# Substitutions in a nanobody against an Hpt domain-containing protein

The target was an Hpt domain-containing protein from uncultured Tateyamaria sp.

Target sequence: MTQDLIDTATYTELCDAMGADFVAELVNTFLEDAPNMIAALKLGASNGDVDAYRRAAHSIKSNAEVFGAAPLAKQAREMELTGLPVANPPIPTLEAIYADTVRCLRALRDA

Starting nanobody (both chains numbered sequentially): QVQLQESGGGLVQAGGSLRLSCAGSGRISSDQIIAWFRQAPGKEREFVSSISRGGKRPVYRDSVKGRFTIARDNAANAVYLQMNSLKPEDTAVYYCAALHFGNFLAYWGQGTQVTVSS

Backbone model:
């Protein structure tokens, strides 16, 4: 459900402060950027580039926090704090949460 | 780090035009959304217009659609708000703001006063 993936109080406060039309444009921008952030995360992992991996995780966390996307932000924060593991970085887990988050953000933008 | 400067405000009669500029200290990049907000005396700040990164998606508040146009000028490293057919209700301090990759709006500039006399 949207409330499980997005803290609607946070999203509503953002709309109240900035205007719903502008927040919709912020959502559009995030949806354009997030695939690139995830690709950067994957590239950092495949190259063994710990700094690139952490920077990508940080970007995903920071964007998710803007909208109140708490599960996505939590997963990204954990990846940022723990760094690139020797094996099996939890990118599939992040991608699954991201997919659900996208559906919820689109629903809120379009409401 | 990003410092925005609004300019182009002034006093104009109803029906007139003004062009506002939002320029940075040389650091406005095509990677930022630029938005204009306004605040009239005794009212809450409200969204006016925004332009996406790369300039492809302008957004306008309903009450200014058809009268205001936002555009990027990459050569000047600036964003412009052309305001035509101005009405007294457009009187406000106009602010620009920028958003960069996951950052919330960086900050509001000092604003530029627009006054539309009847």
């Amino acid at each position: 459900m949207t409330q499980d993936l997005i803290d609607t109080a946070t999203y509503t406060e953002l709309c109240d402060a900035m205007g719903a039309d502008f927040v919709a444009e912020l959502v559009n921008t995030f949806l354009e950027d997030a695939p690139n952030m995830i690709a950067a995360l994957k590239l950092g992992a495949s190259n063994g580039d710990v700094d690139a991996y952490r920077r990508a995780a940080h970007s995903i966390k920071s964007n998710a926090e803007v909208f109140g996307a708490a599960p996505l932000a939590k997963q990204a924060r954990e990846m940022e704090l723990t760094g690139l593991p020797v094996a099996n970085p939890p990118i599939p887990t992040l991608e699954a949460i991201y997919a659900d988050t996208v559906r919820c953000l689109r629903a809120l933008r379009d409401a | 780090q990003v410092q925005l400067q609004e300019s182009g405000g002034g006093l104009v009669q109803a029906g007139g035009s003004l062009r506002l500029s939002c320029a940075g200290s040389g650091r406005i990049s095509s990677d930022q959304i630029i938005a204009w907000f306004r605040q009239a005396p005794g009212k809450e700040r409200e969204f006016v217009s925004s332009i996406s990164r790369g300039g492809k998606r302008p957004v306008y508040r309903d009450s200014v659609k058809g009268r205001f146009t936002i555009a990027r000028d990459n050569a000047a490293n600036a964003v412009y708000l052309q305001m035509n057919s101005l009405k007294p209700e457009d009187t406000a301090v106009y602010y620009c703001a920028a958003l960069h990759f996951g950052n919330f709006l960086a900050y509001w500039g000092q604003g530029t006063q627009v006054t539309v006399s009847s």

The structures and binding effects below may be plausible, but all were computed and none was measured.

## Around the CDR2 arginines

As for the first variant, R57H with F101N, the binder was predicted to end up binding far worse than the starting design. In CDR2, R57 had formed salt bridges with target E25 and E32, while F101 in CDR3 had rested against target D33. The variant could not be placed reliably on the target. It gave up both a positive charge and a large aromatic ring, so neither substitution could be blamed alone.

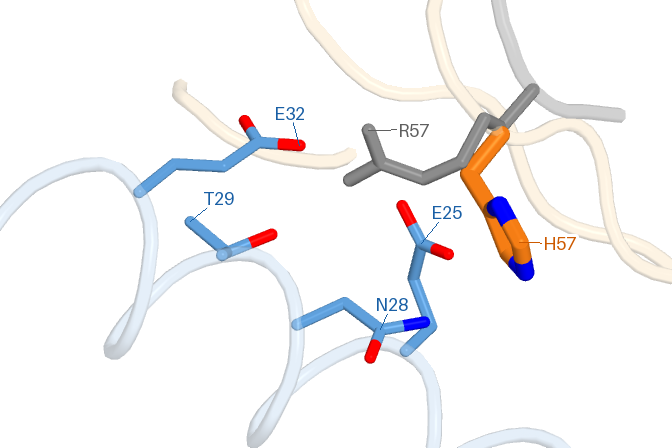
R57H near target E25, N28, T29 and E32, with the old side chain in gray, the new one in orange and target residues in blue. These views use one predicted model apiece and draw its polar contacts as dashes; the text goes by what most predictions agree on, which may be fewer bonds.

The predicted effect of R53L was strongly unfavorable for binding. This other CDR2 arginine had lain against target T29 and paired with target E32 and D33. Leucine has no charge to offer those carboxylates, which probably explains why no dependable pose emerged.

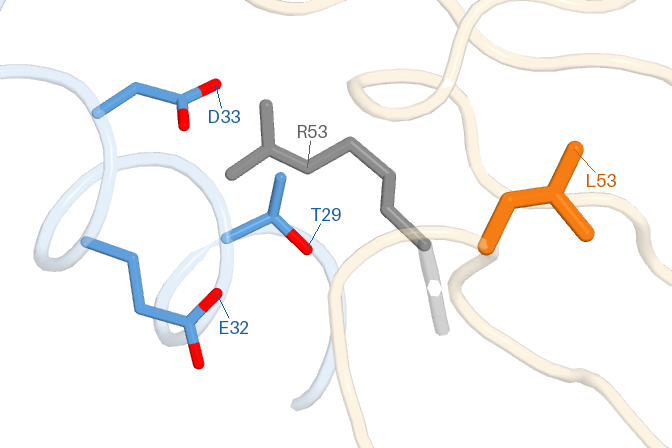
R53L laid onto the earlier design's pose, beside target T29, E32 and D33.

Against the working design, still the starting sequence, R53I was predicted to make a much poorer binder. Its placement was uncertain too. A differently branched hydrocarbon apparently did no more than leucine to replace the salt bridges to target E32 and D33.

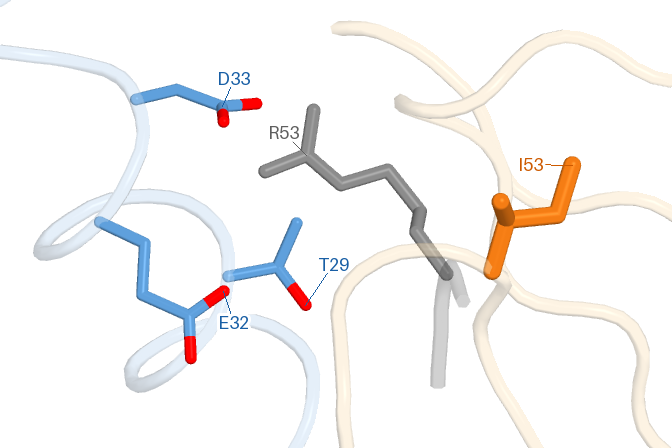
R53I laid onto the earlier design's pose, beside target T29, E32 and D33.

For A35W with R53A, the computed call was far worse. Binder A35, in CDR1, had touched target F22 with only a methyl group, and tryptophan may have crowded that spot. However, alanine also removed the R53 salt bridges, and without a trustworthy complex the two effects could not be separated.

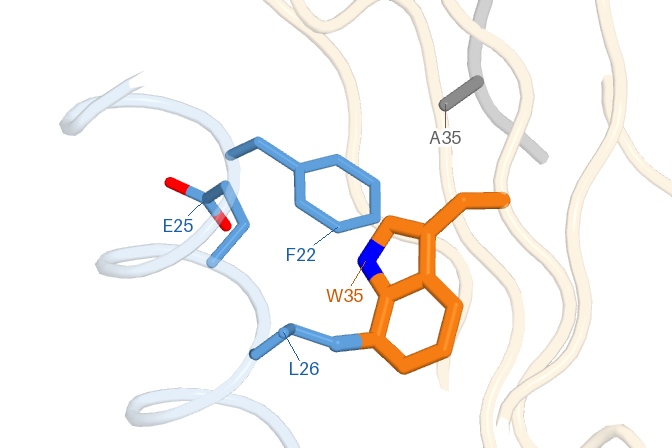
A35W beside target F22, E25 and L26.

## CDR1 and CDR2 along the target's acidic helix

Q32N gave a predicted affinity gain and was carried into the working design. This CDR1 substitution kept the amide and shortened the side chain by one carbon. Neither residue made steady contact with the target, so the contacts did not explain the gain.

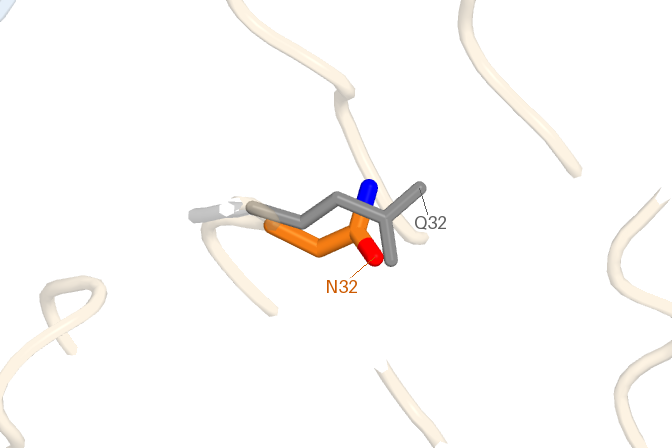
Q32N, with no target residue close enough to be drawn.

The V59G variant, set against the new working design, was modelled as a weaker binder. In CDR2, V59 had sat against target D21 and E25, whereas glycine only grazed E25. Elsewhere, binder F47, R57 and F101 picked up contacts with target D21, N28 and N63, respectively, and binder D62 no longer lay near the like charge of target D21. Those changes apparently did not make up for the missing valine side chain.

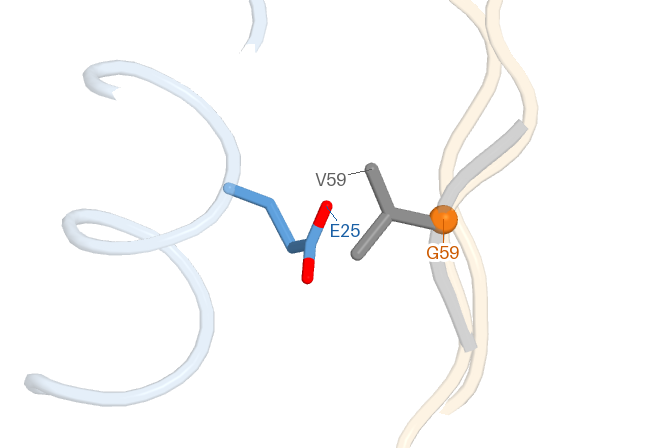
V59G near target E25, with the old binder laid onto the new pose.

With S52T, the binder was predicted to end up binding much worse. Binder S52, in CDR2, had only brushed target E25, and the threonine variant yielded no reliable pose. So light a contact did not account for the result. The extra methyl may have crowded the interface or disturbed the loop next to R53.

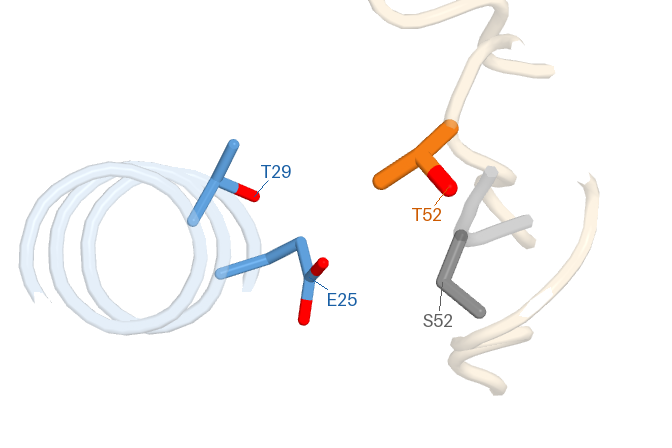
S52T beside target E25 and T29.

R53P had a strongly unfavorable predicted effect and left the binding mode unresolved. Like the earlier replacements here, proline could not form the salt bridges to target E32 and D33. Its ring also restricts the backbone, although the loss of charge was the simpler common explanation.

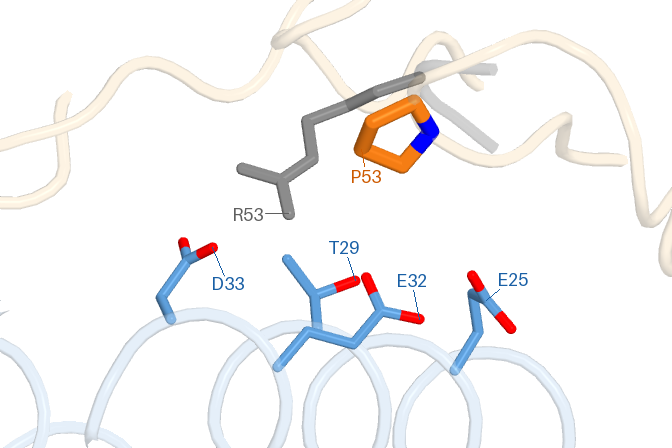
R53P laid onto the earlier design's pose, near target E25, T29, E32 and D33.

Compared with the working design, R57H alone was predicted to leave a far poorer binder. Arginine had lain along target E25 and bridged to both E25 and E32, whereas histidine is shorter and mostly uncharged at neutral pH. Again no convincing complex formed, so this substitution did not need F101N to do its damage.

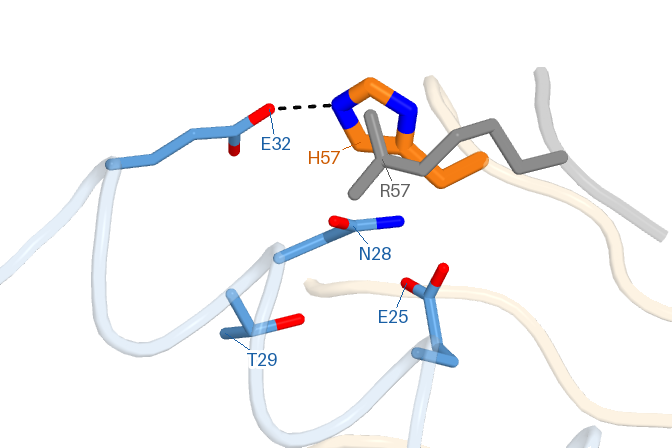
R57H beside target E25, N28, T29 and E32.

The computed call on I33Y was much worse. In CDR1, I33 had nestled against target F22 and T29, and the tyrosine variant found no well-defined position on the target. A long, rigid ring with a polar tip probably did not fit the space an aliphatic side chain had filled.

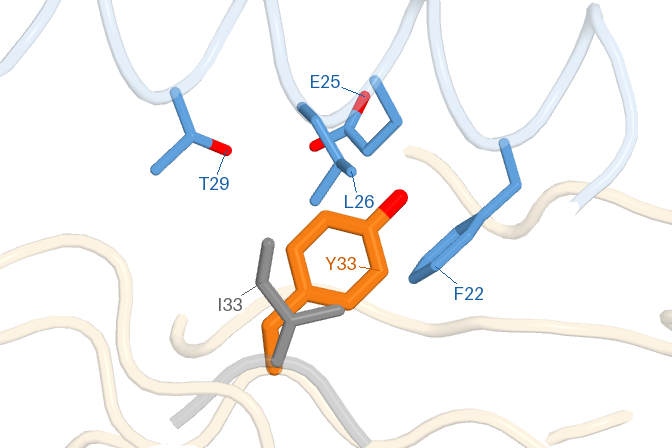
I33Y laid onto the earlier design's pose, among target F22, E25, L26 and T29.

V59N brought a predicted loss of affinity. Asparagine only skimmed target D21 and E25, where valine had made firm contact, though binder F101 gained a contact with target N63. Together with V59G, this suggested that the position benefited from a compact nonpolar group against the carbon portions of those acidic side chains.

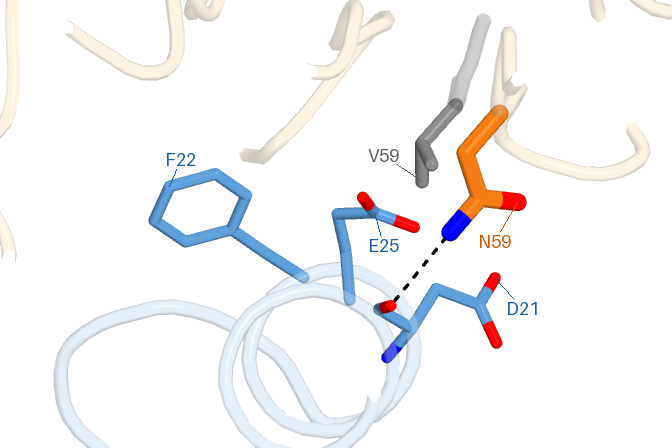
V59N beside target D21, F22 and E25.

The R57N variant was expected to bind far more weakly than the working design, and its pose could not be pinned down. Asparagine can donate hydrogen bonds, but it lacks arginine's reach and charge. As with histidine, losing the salt bridges to target E25 and E32 was the likely cause.

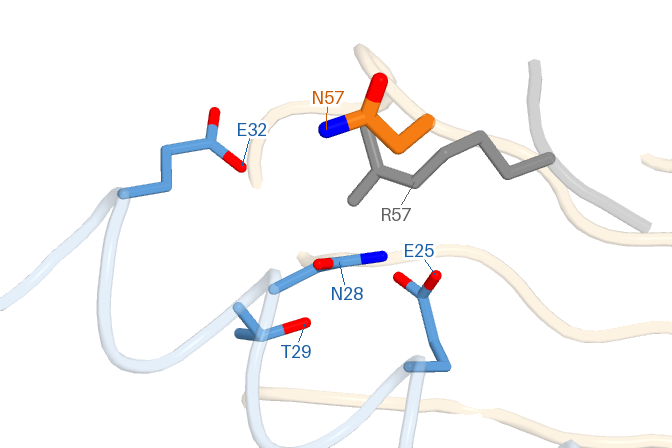
R57N beside target E25, N28, T29 and E32.

## CDR3, CDR1 and the target's nonpolar patch

As for L99F, the binder was predicted to end up binding far better, and the substitution joined Q32N in the working design. In CDR3, L99 had been touching target F22. Phenylalanine kept that contact and also reached target M18, while binder F104 lost its contact with target L26. The larger ring probably filled this nonpolar patch more completely, since both methionine and phenylalanine make good neighbors for an aromatic side chain.

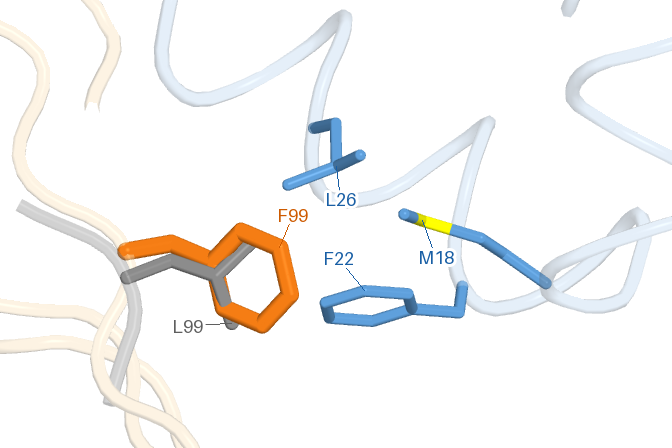
L99F beside target M18, F22 and L26.

Together, I33L and R53E were predicted to be strongly unfavorable for binding. Binder L33 kept isoleucine's contact with target F22 and traded T29 for E25 and L26. Binder E53 lost the T29 contact and the salt bridges, and put a negative charge near target D33. Binder S50 also came away from target F22, and binder V59 and D62 from target D21. Given the other results at position 53, the charge reversal was the likelier culprit, though this variant did not isolate it.

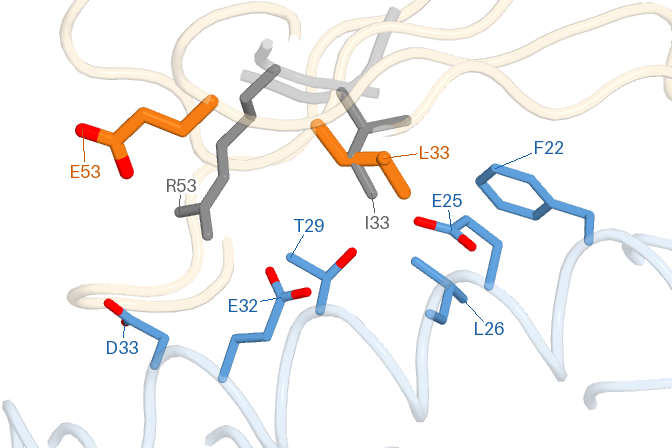
I33L and R53E near target F22, E25, L26, T29, E32 and D33.

Against the working design, F104G was predicted to leave a much poorer binder. The CDR3 ring had covered target S62, N63 and V66, while glycine made no lasting contact. Binder G102 also lost its backbone hydrogen bond to target S59. Binder F101 gained contacts with target N63 and F67, but these apparently could not replace the surface the ring had buried.

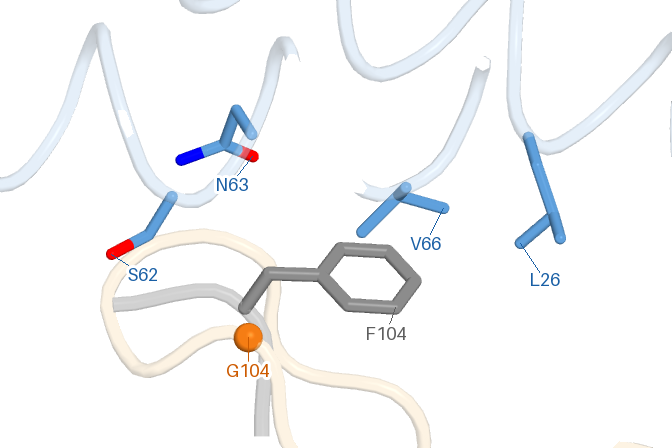
F104G near target L26, S62, N63 and V66.

For I28T with I33L, the computed call was better, and both CDR1 substitutions were carried forward. Binder position 28 had no steady target contact before or after. At position 33, leucine held on to target F22 and touched E25 in place of T29, while binder F99 extended its contacts to target L26. A snugger fit around the patch was plausible, but neither substitution could be credited alone. The result did show that L33 could be accommodated, pointing further toward R53E in the earlier pair.

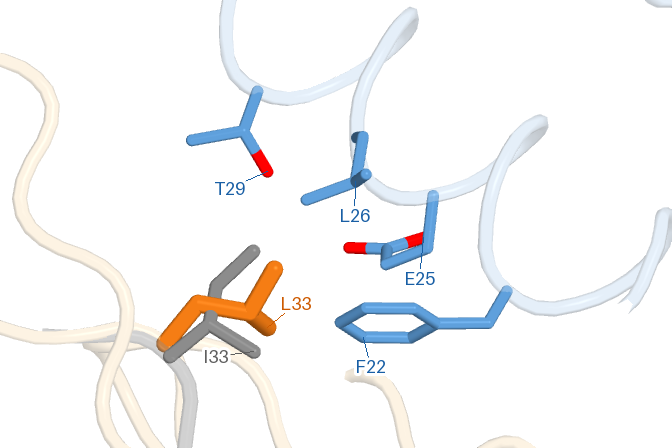
I33L beside target F22, E25, L26 and T29.

## CDR3 between the target's helices

F101T produced a large predicted affinity loss relative to the updated working design. Binder F101 had lain against target L26, T29 and F30, with a backbone hydrogen bond to target N63. Threonine made only glancing contacts with target L26, T29, D33, M37 and N63. It was probably too small and polar to fill the space between the helices.

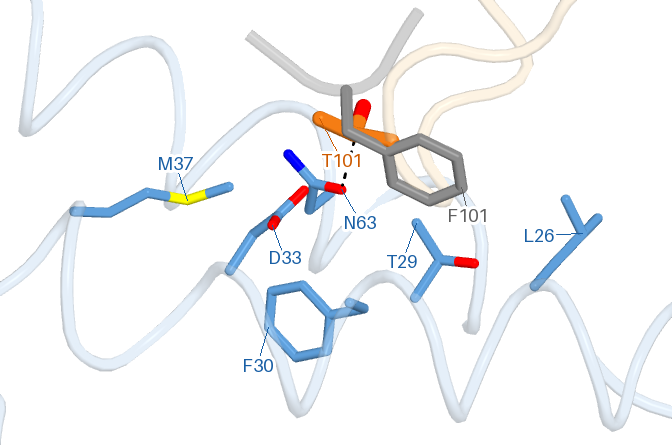
F101T among target L26, T29, F30, D33, M37 and N63.

The variant combining F101T and G102A, set against the working design, was modelled as a far weaker binder. Here T101 touched target T29 and D33, hydrogen-bonded to D33 and kept the backbone bond to N63. Binder A102 preserved glycine's backbone bond to target S59, and binder F104 gained a contact with target L26. These interactions seemingly could not replace the lost ring's contacts with target L26 and F30. The effect of G102A itself remained unknown.

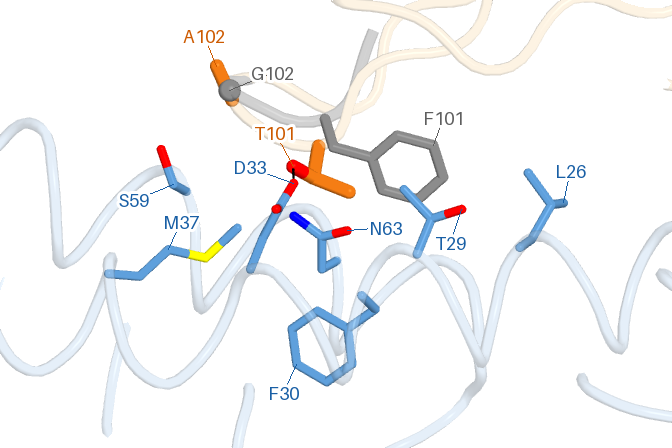
F101T and G102A near target L26, T29, F30, D33, M37, S59 and N63.

With F101T and F104G together, the binder was predicted to end up binding much worse. Binder T101 again touched target T29 and hydrogen-bonded to D33 and N63, without reaching L26 or F30. Binder F104 had covered target S62, N63 and V66 and made a backbone hydrogen bond to S62, whereas glycine merely brushed S62 and V66. Each substitution had been costly alone, consistent with both rings supporting the interface.

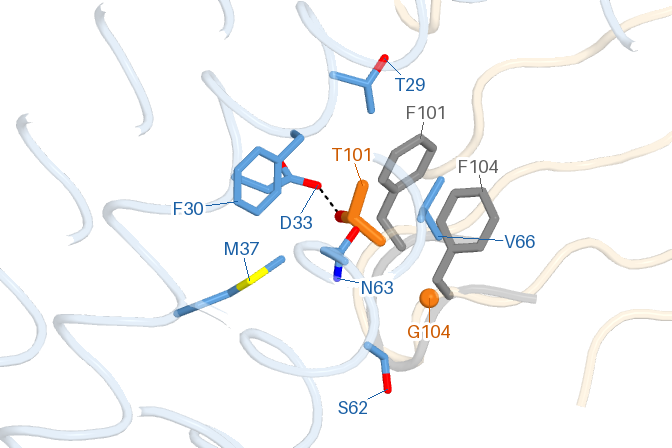
F101T and F104G near target T29, F30, D33, M37, S62, N63 and V66.

## The interface as a whole

The best design overall carried I28T, Q32N, I33L and L99F. It was predicted to bind far better than the starting nanobody, and its interface was modelled with confidence.

Final sequence: QVQLQESGGGLVQAGGSLRLSCAGSGRTSSDNLIAWFRQAPGKEREFVSSISRGGKRPVYRDSVKGRFTIARDNAANAVYLQMNSLKPEDTAVYYCAAFHFGNFLAYWGQGTQVTVSS

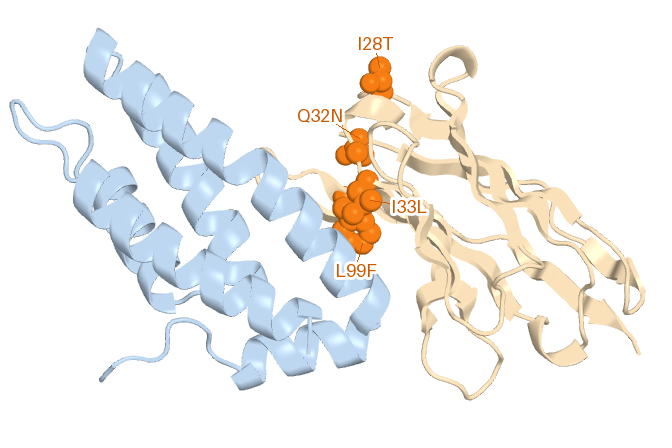
The whole final complex, with the target in pale blue, the binder in pale orange and the side chains that differ from the start as orange spheres.

The predictions favored long, positively charged side chains facing the target's acidic helix: binder R53 for target E32 and D33, and binder R57 for target E25 and E32. Every variant that replaced either arginine fared far worse. Nearby, compact nonpolar V59 was preferred to glycine or asparagine, and serine to threonine at binder position 52.

They also favored close nonpolar contact around target M18, F22 and L26. Binder L33, A35, F37, F47, S50 and F99 surrounded F22, and the ring at position 99 gave the largest improvement from a single substitution. More bulk did not suit every site, as binder position 33 took isoleucine or leucine but not tyrosine.

Finally, the predictions favored aromatic rings in CDR3, with binder F101 against target L26, T29 and F30, and binder F104 against target S62, N63 and V66. The loop was also held by backbone hydrogen bonds to target S59, S62 and N63, and by a hydrogen bond from binder N103 to target H58. The main things to avoid, on these predictions, were neutralizing or reversing the CDR2 charges and trading either of those rings for a small side chain, even one that added a hydrogen bond.